# Designing a minibinder against Moorella TusB

The target was TusB, a protein from Moorella, and the sequence used may represent one domain of it. The binding site was a largely hydrophobic helix face, together with a nearby strand and loops. Structures and binding outcomes here all came from computation, and none was measured.

Target sequence: MLVLLTRSPFQRQDYRRNLQLAMTQPGSEVILIQDAVLALHKAPADYQEMVDQARVQGINFYALAADLEARGLDTKATYPGTRVIDYGEMVDLAVKHGKVL

Starting 72-residue binder: SPSLEDLANEIKARMKDAVKEKGMSPEKRSAAAEIGLIILLLMAEDNGIEVTEEEVEEKAKEFIQAVNSVPN

Modelled complex:
């Protein structure tokens, strides 16, 4: 499945439910959009631990370039374990999975 | 606080920019409009904005029009 995270992990903890669901389905992928991209700058330790667990299970992480740019984050920087993508690449991921949460 | 219209306008702008840059096929434009609507509903929920069935249908049409307004 494709999972969209929209909130900073400092604001909400609903990333827990969404990442747990992703980890139950092989081949799931996660896209950070909106305020969720702020996690690439700074994130709670509990969030980072769960992301690390999801990566060990083969879940890929992406962040939307437009949302990084809107928040003053460098779209060309290296973010370990997360690939920066554009809207068209997000659409390609949505078509690939067919189910978005 | 943003309105539903503010959120929809932001998403339309992003969709149009993506279509311009990538030169999307009709099928991919349809998919872009569908993912745009999903993002709108997620953003509305995050902002405590209640969206009626009529508003969903209206925004779905607007998003299809937005992606199709961009020349190839």
């Amino acid at each position: 499945m494709l999972v969209l995270l929209t909130r900073s992990p400092f604001q909400r903890q609903d990333y827990r439910r969404n990442l747990q669901l992703a980890m139950t389905q092989p081949g799931s992928e996660v896209i950070l959009i909106q305020d969720a991209v702020l996690a690439l700058h700074k994130a709670p330790a509990d969030y980072q631990e769960m992301v690390d667990q999801a990566r060990v299970q083969g879940i890929n992480f992406y962040a939307l370039a437009a949302d990084l740019e809107a928040r003053g984050l460098d779209t060309k920087a290296t973010y370990p374990g997360t690939r920066v993508i554009d809207y068209g690449e997000m659409v390609d991921l949505a078509v690939k999975h067919g189910k978005v949460l | 606080s943003p309105s539903l219209e503010d959120l929809a306008n932001e998403i339309k702008a992003r969709m149009k920019d993506a279509v311009k840059e990538k030169g999307m096929s009709p099928e991919k434009r349809s998919a872009a409009a569908e993912i745009g609507l999903i993002i709108l509903l997620l953003m509305a929920e995050d902002n405590g904005i209640e969206v009626t069935e009529e508003e969903v249908e209206e925004k779905a049409k607007e998003f299809i029009q937005a992606v199709n307004s961009v020349p190839n």

The binder's first helix approached target Y87 and D86, while its second ran from target V91 past M90 to L4, T6 and R7. Each variant was made from the best design so far, called the template, and compared with it. Mutations always refer to the binder.

## The helices around target Y87 and V91

The first variant was E10→N + A32→L. Binder E10 had grazed target Q34, while A32 lay against target V91 and hydrogen-bonded through its backbone to Y87. The pair was predicted to be severely damaging, and no reliable binding pose emerged. Leucine may have been too large for such a close approach, though the two mutations could not be separated.

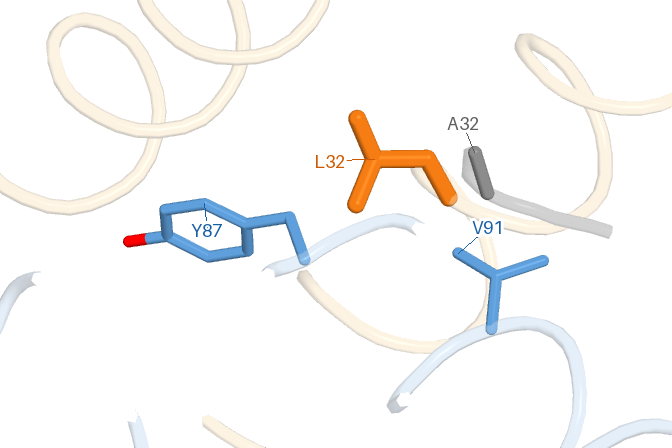
A32→L beside target Y87 and V91, with the old side chain in gray, the new one in orange and target residues in blue. Throughout, dashed lines are the polar contacts of just the one model drawn; the text goes by what most predictions agree on, which may be fewer bonds.

I35→V shortened a side chain that had touched target Y87, A94 and V100. Predicted affinity increased greatly. The valine contacted target M90 and V91 instead, suggesting that its shape let the second helix seat better on this hydrophobic face. This variant became the template.

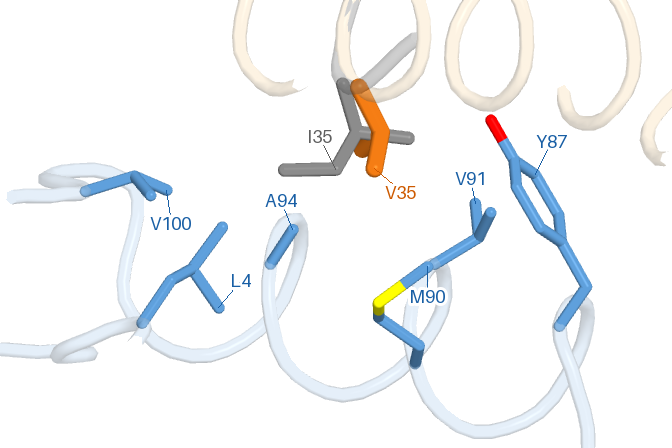
I35→V among target L4, Y87, M90, V91, A94 and V100.

In M15→F + E45→D, binder M15 had rested on target Y87, and E45 had no lasting target contact. The variant was predicted to bind about as well as the template. F15 reached target Y87, M90 and V91, but binder R14 lost its salt bridge to target D67, and A32 its hydrogen bond. Gains and losses may have cancelled, and neither mutation was kept.

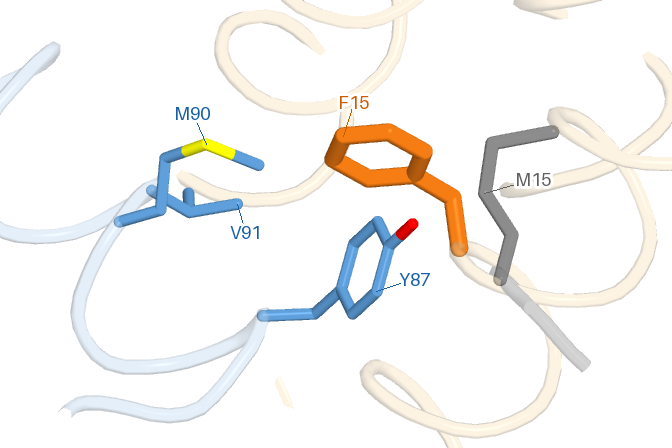
M15→F with target Y87, M90 and V91.

R14→I + A32→F replaced an arginine that paired with target D67, close to the like-charged R71, and the alanine whose backbone bonded to target Y87. The variant scored far below the template and had no dependable pose. Crowding at position 32 was again plausible, although removing the salt bridge may have contributed.

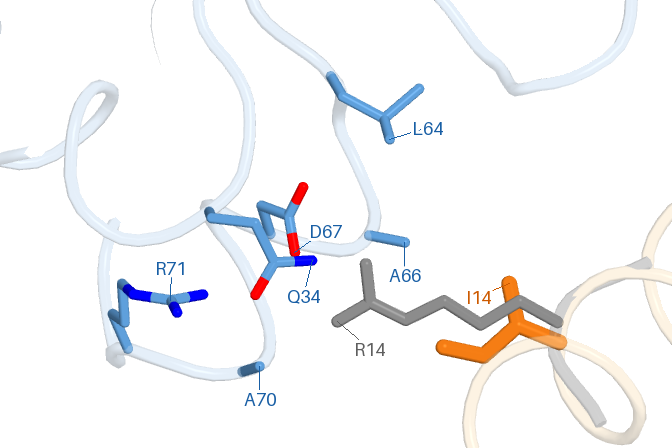
R14→I, laid onto the earlier design's pose, near target Q34, A66, D67 and R71.

R14→H + L42→K changed the same arginine and a leucine that sat on target L4 and T6. Predicted affinity decreased sharply. H14 touched target A66 and Y87, and K42 touched target L101, while binder V35 and I39 lost their contacts with target M90 and I33, respectively. Without the salt bridge, the central hydrophobic packing may have loosened.

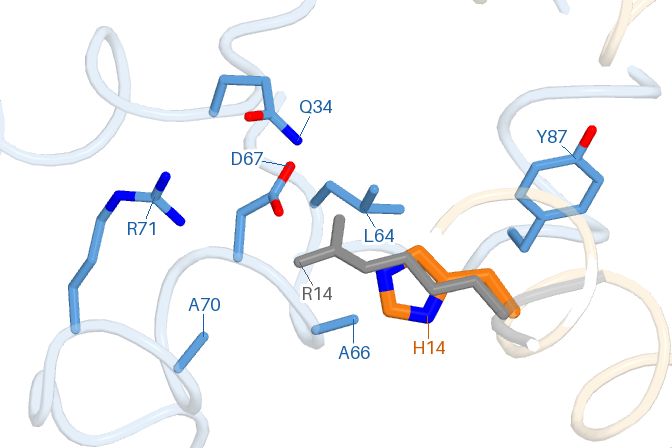
R14→H near target A66, D67, R71 and Y87.

A31→V enlarged a residue that only brushed target V91 and V95. It was predicted to diminish binding. V31 met target V91, A94 and V95, but binder V35 came away from target V91, and binder K28 from target G88. On this template, the extra bulk seemed to come at its neighbors' expense.

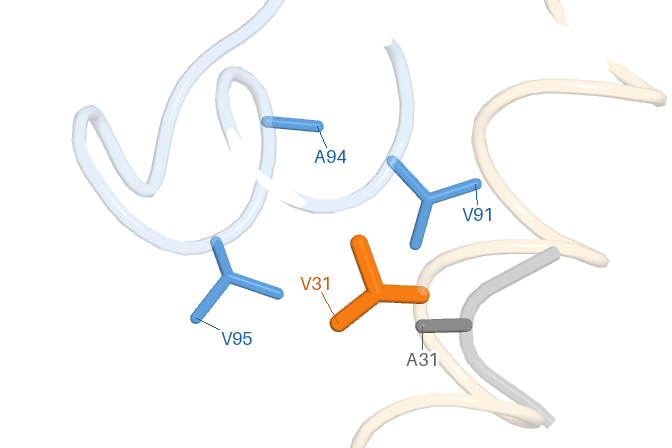
A31→V facing target V91, A94 and V95.

M15→F + A31→V combined changes to the methionine on target Y87 and the alanine skimming target V91 and V95. The pair was predicted to be advantageous and became the template. F15 spanned target Y87, M90 and V91, V31 covered target A94 and V95, and binder M24 reached target V91. Binder R14 traded its salt bridge for packing on target Y87. Neither mutation had helped in its earlier variant, so they probably fitted this surface cooperatively.

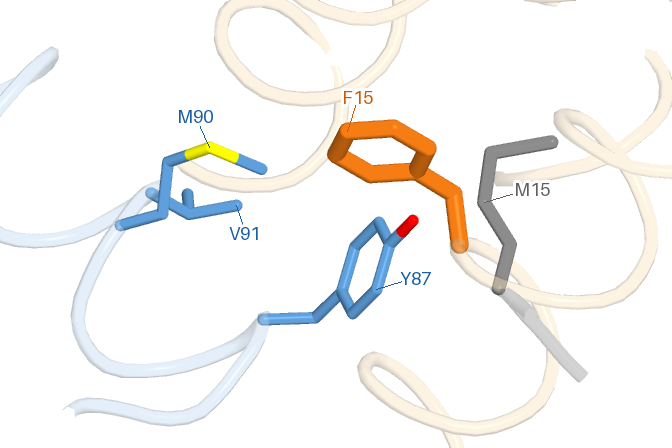
M15→F against target Y87, M90 and V91.

## Target D86 and the strand at L4

K22→H altered a lysine that formed a salt bridge with target D86 and touched G88. The mutation was predicted to be tolerated, with no clear gain, and was not adopted. H22 hydrogen-bonded to target D86 and still touched G88, so a polar partner without a full charge appeared sufficient.

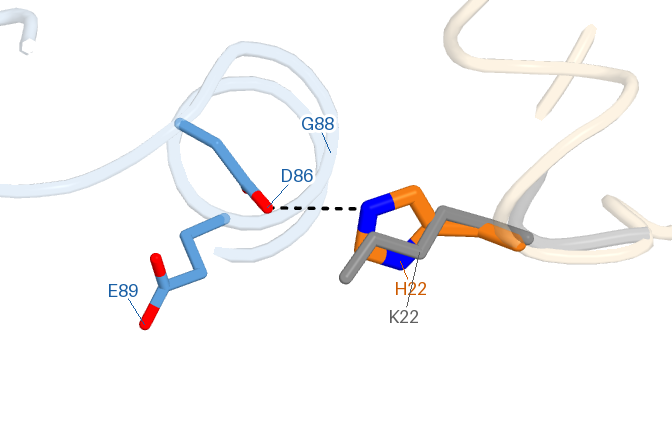
K22→H beside target D86, G88 and E89.

R14→H + L42→K was then applied to the current template, where binder R14 lay on target Y87 and L42 on target L4 and T6. Here the pair was predicted to boost binding, and it was carried forward. H14 stayed on target Y87, while K42 kept the leucine's contacts and added a hydrogen bond to the backbone of target L4. Lysine can pack with its hydrocarbon stem and donate a bond from its tip. The reversal may have arisen because this template no longer had a salt bridge at position 14 to lose.

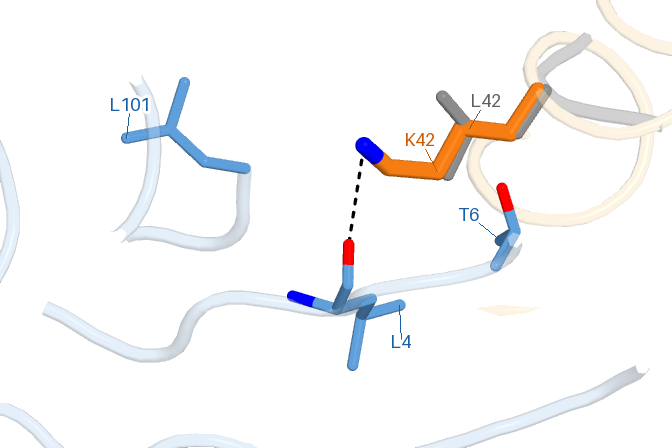
L42→K with target L4, T6 and L101.

## The target helix from Y87 to V95 and its flanks

V35→R + M43→L replaced the valine on target M90 and the methionine on target Q34. The variant was predicted to bind far worse. L43 still touched target Q34, but R35 reached the backbone of target A94, H97 and G98. The binder shifted, and its F15 left target Y87 and M90. The new hydrogen bonds probably could not repay the disruption of the hydrophobic center.

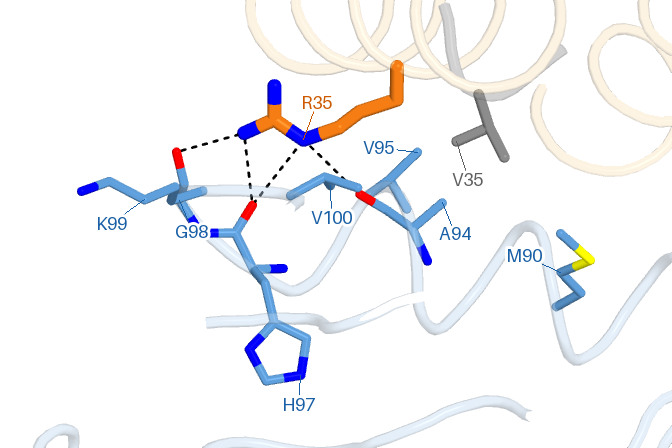
V35→R near target M90, A94, H97 and G98.

For A18→P + M24→L, binder A18 had contacted target Y87, and M24, in a loop, had contacted target V91. Predicted affinity fell steeply. Neither replacement held a stable contact, the pose moved, and binder F15 lost target M90 and V91. Proline lacks the backbone NH that a helix needs and may have distorted the first helix, though its effect was not isolated.

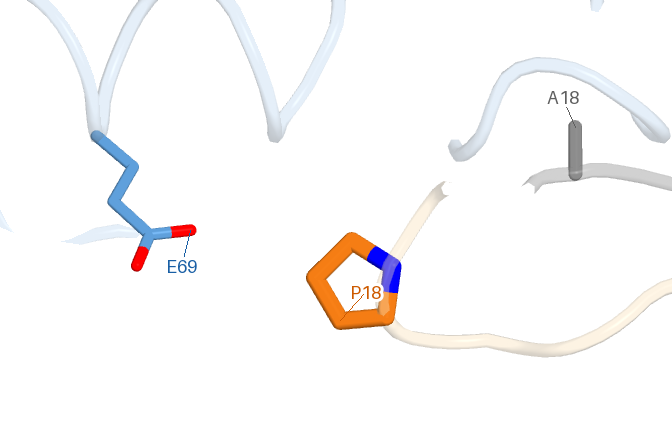
A18→P, with the old binder laid onto the new pose and target E69 drawn.

K28→R + A32→K changed two residues resting on target V91, with binder K28 also forming a salt bridge to target D92. The variant scored far below the template. R28 kept both interactions and bonded to the backbone of target G88, while K32 touched target Y87 and V91. However, binder F15 lost target M90 and V91, and binder A18 lost target Y87. A long side chain at 32 may have wedged the first helix away.

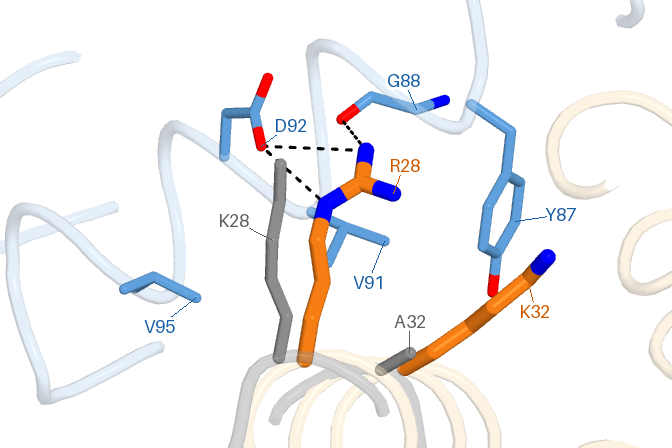
K28→R + A32→K beside target Y87, G88, V91 and D92.

In H14→F + Q65→K, the histidine had lain on target Y87, whereas Q65, in the third helix, had no persistent target contact. The pair was predicted to be damaging. F14 still touched target Y87 and K65 remained out of contact, so the contacts offered no explanation.

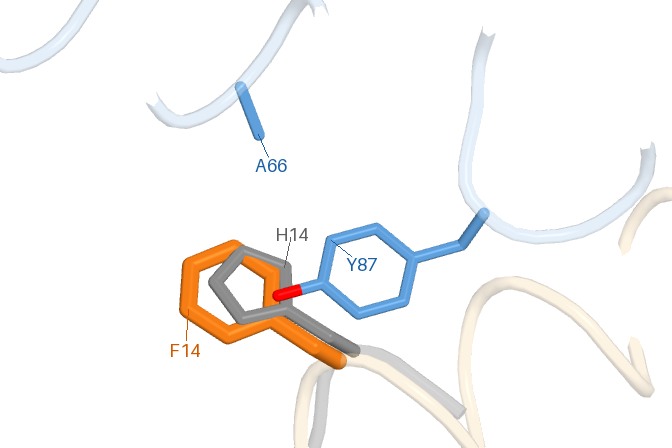
H14→F with target A66 and Y87.

V35→L lengthened the side chain on target M90. Predicted affinity was essentially unchanged, and valine was retained. L35 contacted target M90, V91 and A94, while binder K42 lost its hydrogen bond to target L4. Since leucine and isoleucine are the same size, shape or the surrounding mutations probably mattered here more than volume alone.

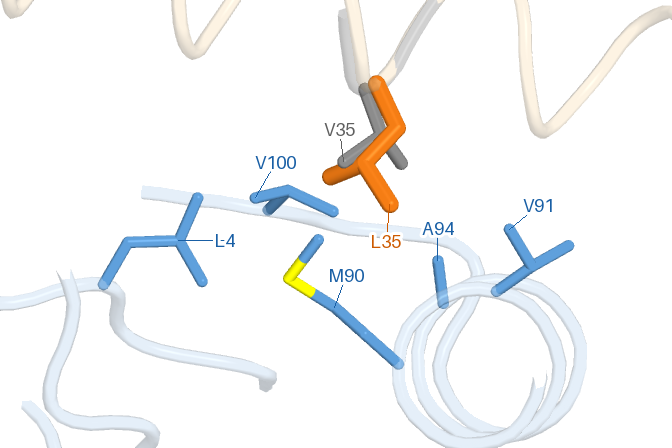
V35→L among target M90, V91, A94 and V100.

I39→E + M43→F replaced residues that packed on target I33 and M90, and on target Q34, respectively. The variant was predicted to bind worse. F43 stayed on target Q34. E39 hydrogen-bonded to target Q34 and Y87, but gave up the isoleucine's packing and lay near the negative target D67. Charge repulsion and lost hydrophobic contact were likely costs, as was the loss of binder K42's hydrogen bond.

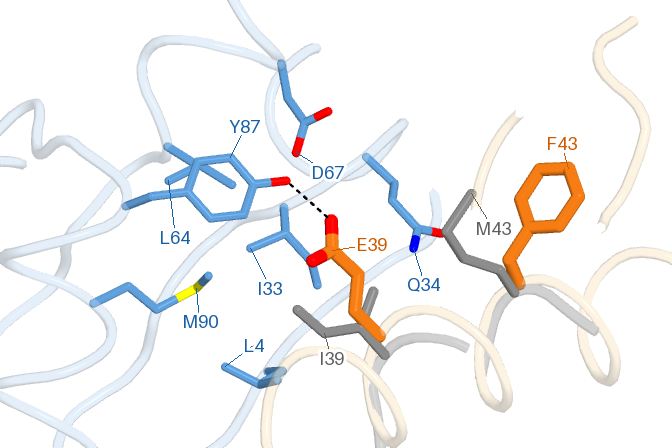
I39→E + M43→F near target I33, Q34, D67, Y87 and M90.

A18→Y put a large ring in place of the methyl group on target Y87. This single mutation was predicted to diminish binding greatly. Y18 touched target Y87 and G88, but the binder moved, pulling its F15 off target M90 and V91 and its M24 off target V91. The gap beside target Y87 seemed too narrow for the ring.

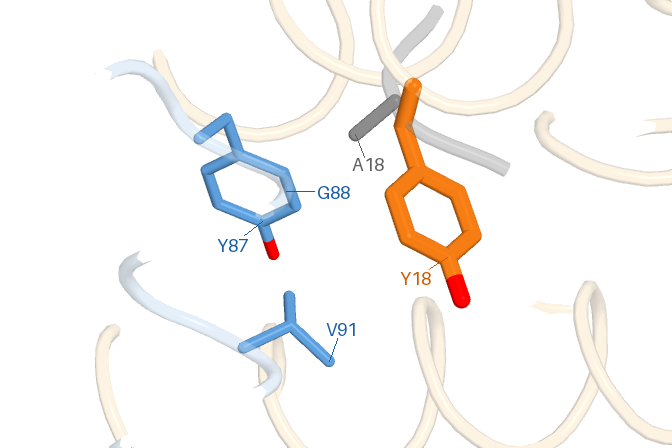
A18→Y beside target Y87, G88 and V91.

## The second helix between target V91 and L4

V35→M + K42→A changed the valine on target M90 and the lysine that packed on target L4 and T6 and bonded to the L4 backbone. The variant scored below the template. M35 reached target M90, A94 and V100, whereas A42 only skimmed target T6. Losing the hold on the strand was the likelier cause, though methionine could not be ruled out.

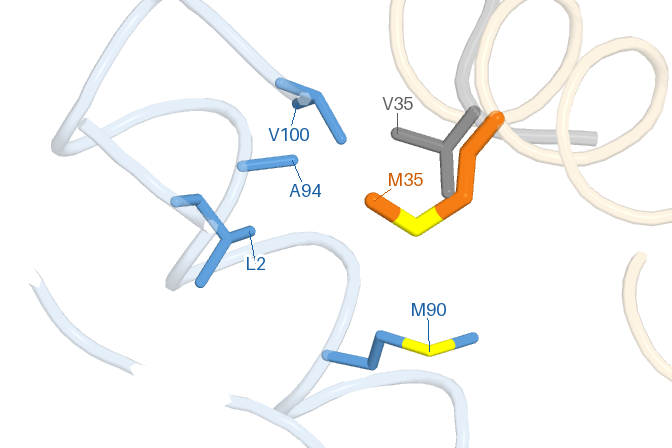
V35→M with target L2, M90, A94 and V100.

A32→I + K42→R altered the alanine on target V91 and the same lysine at target L4 and T6. The pair was predicted to be strongly damaging. R42 kept the lysine's contacts and added a bond to the backbone of target L101. I32 stayed on target V91, but binder V35 left target M90, and the salt bridge to target D92 passed from binder K28 to K22. Bulk at 32 was again the main suspect.

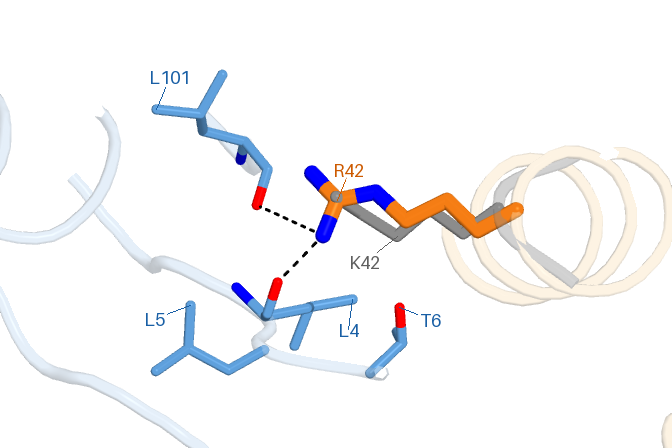
K42→R with target L4, L5, T6 and L101.

## What the TusB site favored

The best design carried R14→H + M15→F + A31→V + I35→V + L42→K. It was predicted to bind far better than the starting design, with a confidently modelled interface.

Final binder: SPSLEDLANEIKAHFKDAVKEKGMSPEKRSVAAEVGLIILLKMAEDNGIEVTEEEVEEKAKEFIQAVNSVPN

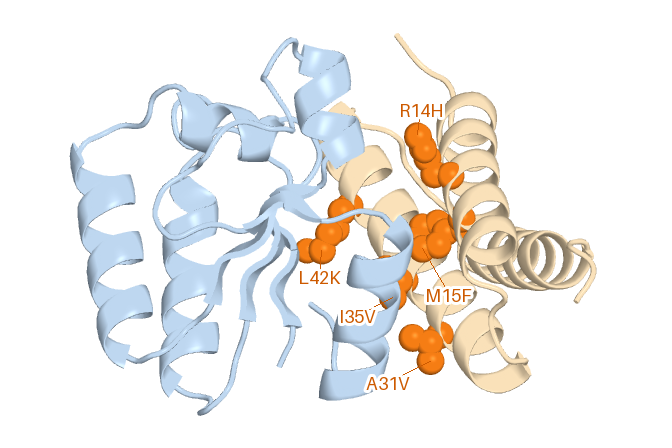
The whole final complex, with the target in pale blue, the binder in pale orange and side chains that differ from the start as orange spheres.

The predictions favored a close hydrophobic fit over target Y87, M90, V91, A94 and V95. The binder supplied it with an aromatic F15 paired with V31, valine or leucine at 35, and M24 on target V91. Binder I39 and I38 extended that surface to target I33 and V100, and M43 rested on target Q34.

At the edges, the predictions favored binder H14 on target Y87 together with K42 on the target L4 backbone, but only once F15 and V31 were present. Lysine or histidine at binder position 22 suited target D86. Binder K28 paired with target D92, and binder D46 with target T6 and R7.

The models argued for keeping alanine at binder positions 18 and 32. Every larger residue at 32 came with a large predicted loss, although always alongside a second mutation. Variants with a charge at 35 or 39 also fared worse. Added contacts were a poor guide when they displaced existing hydrophobic packing, and a mutation's predicted value could change with the template.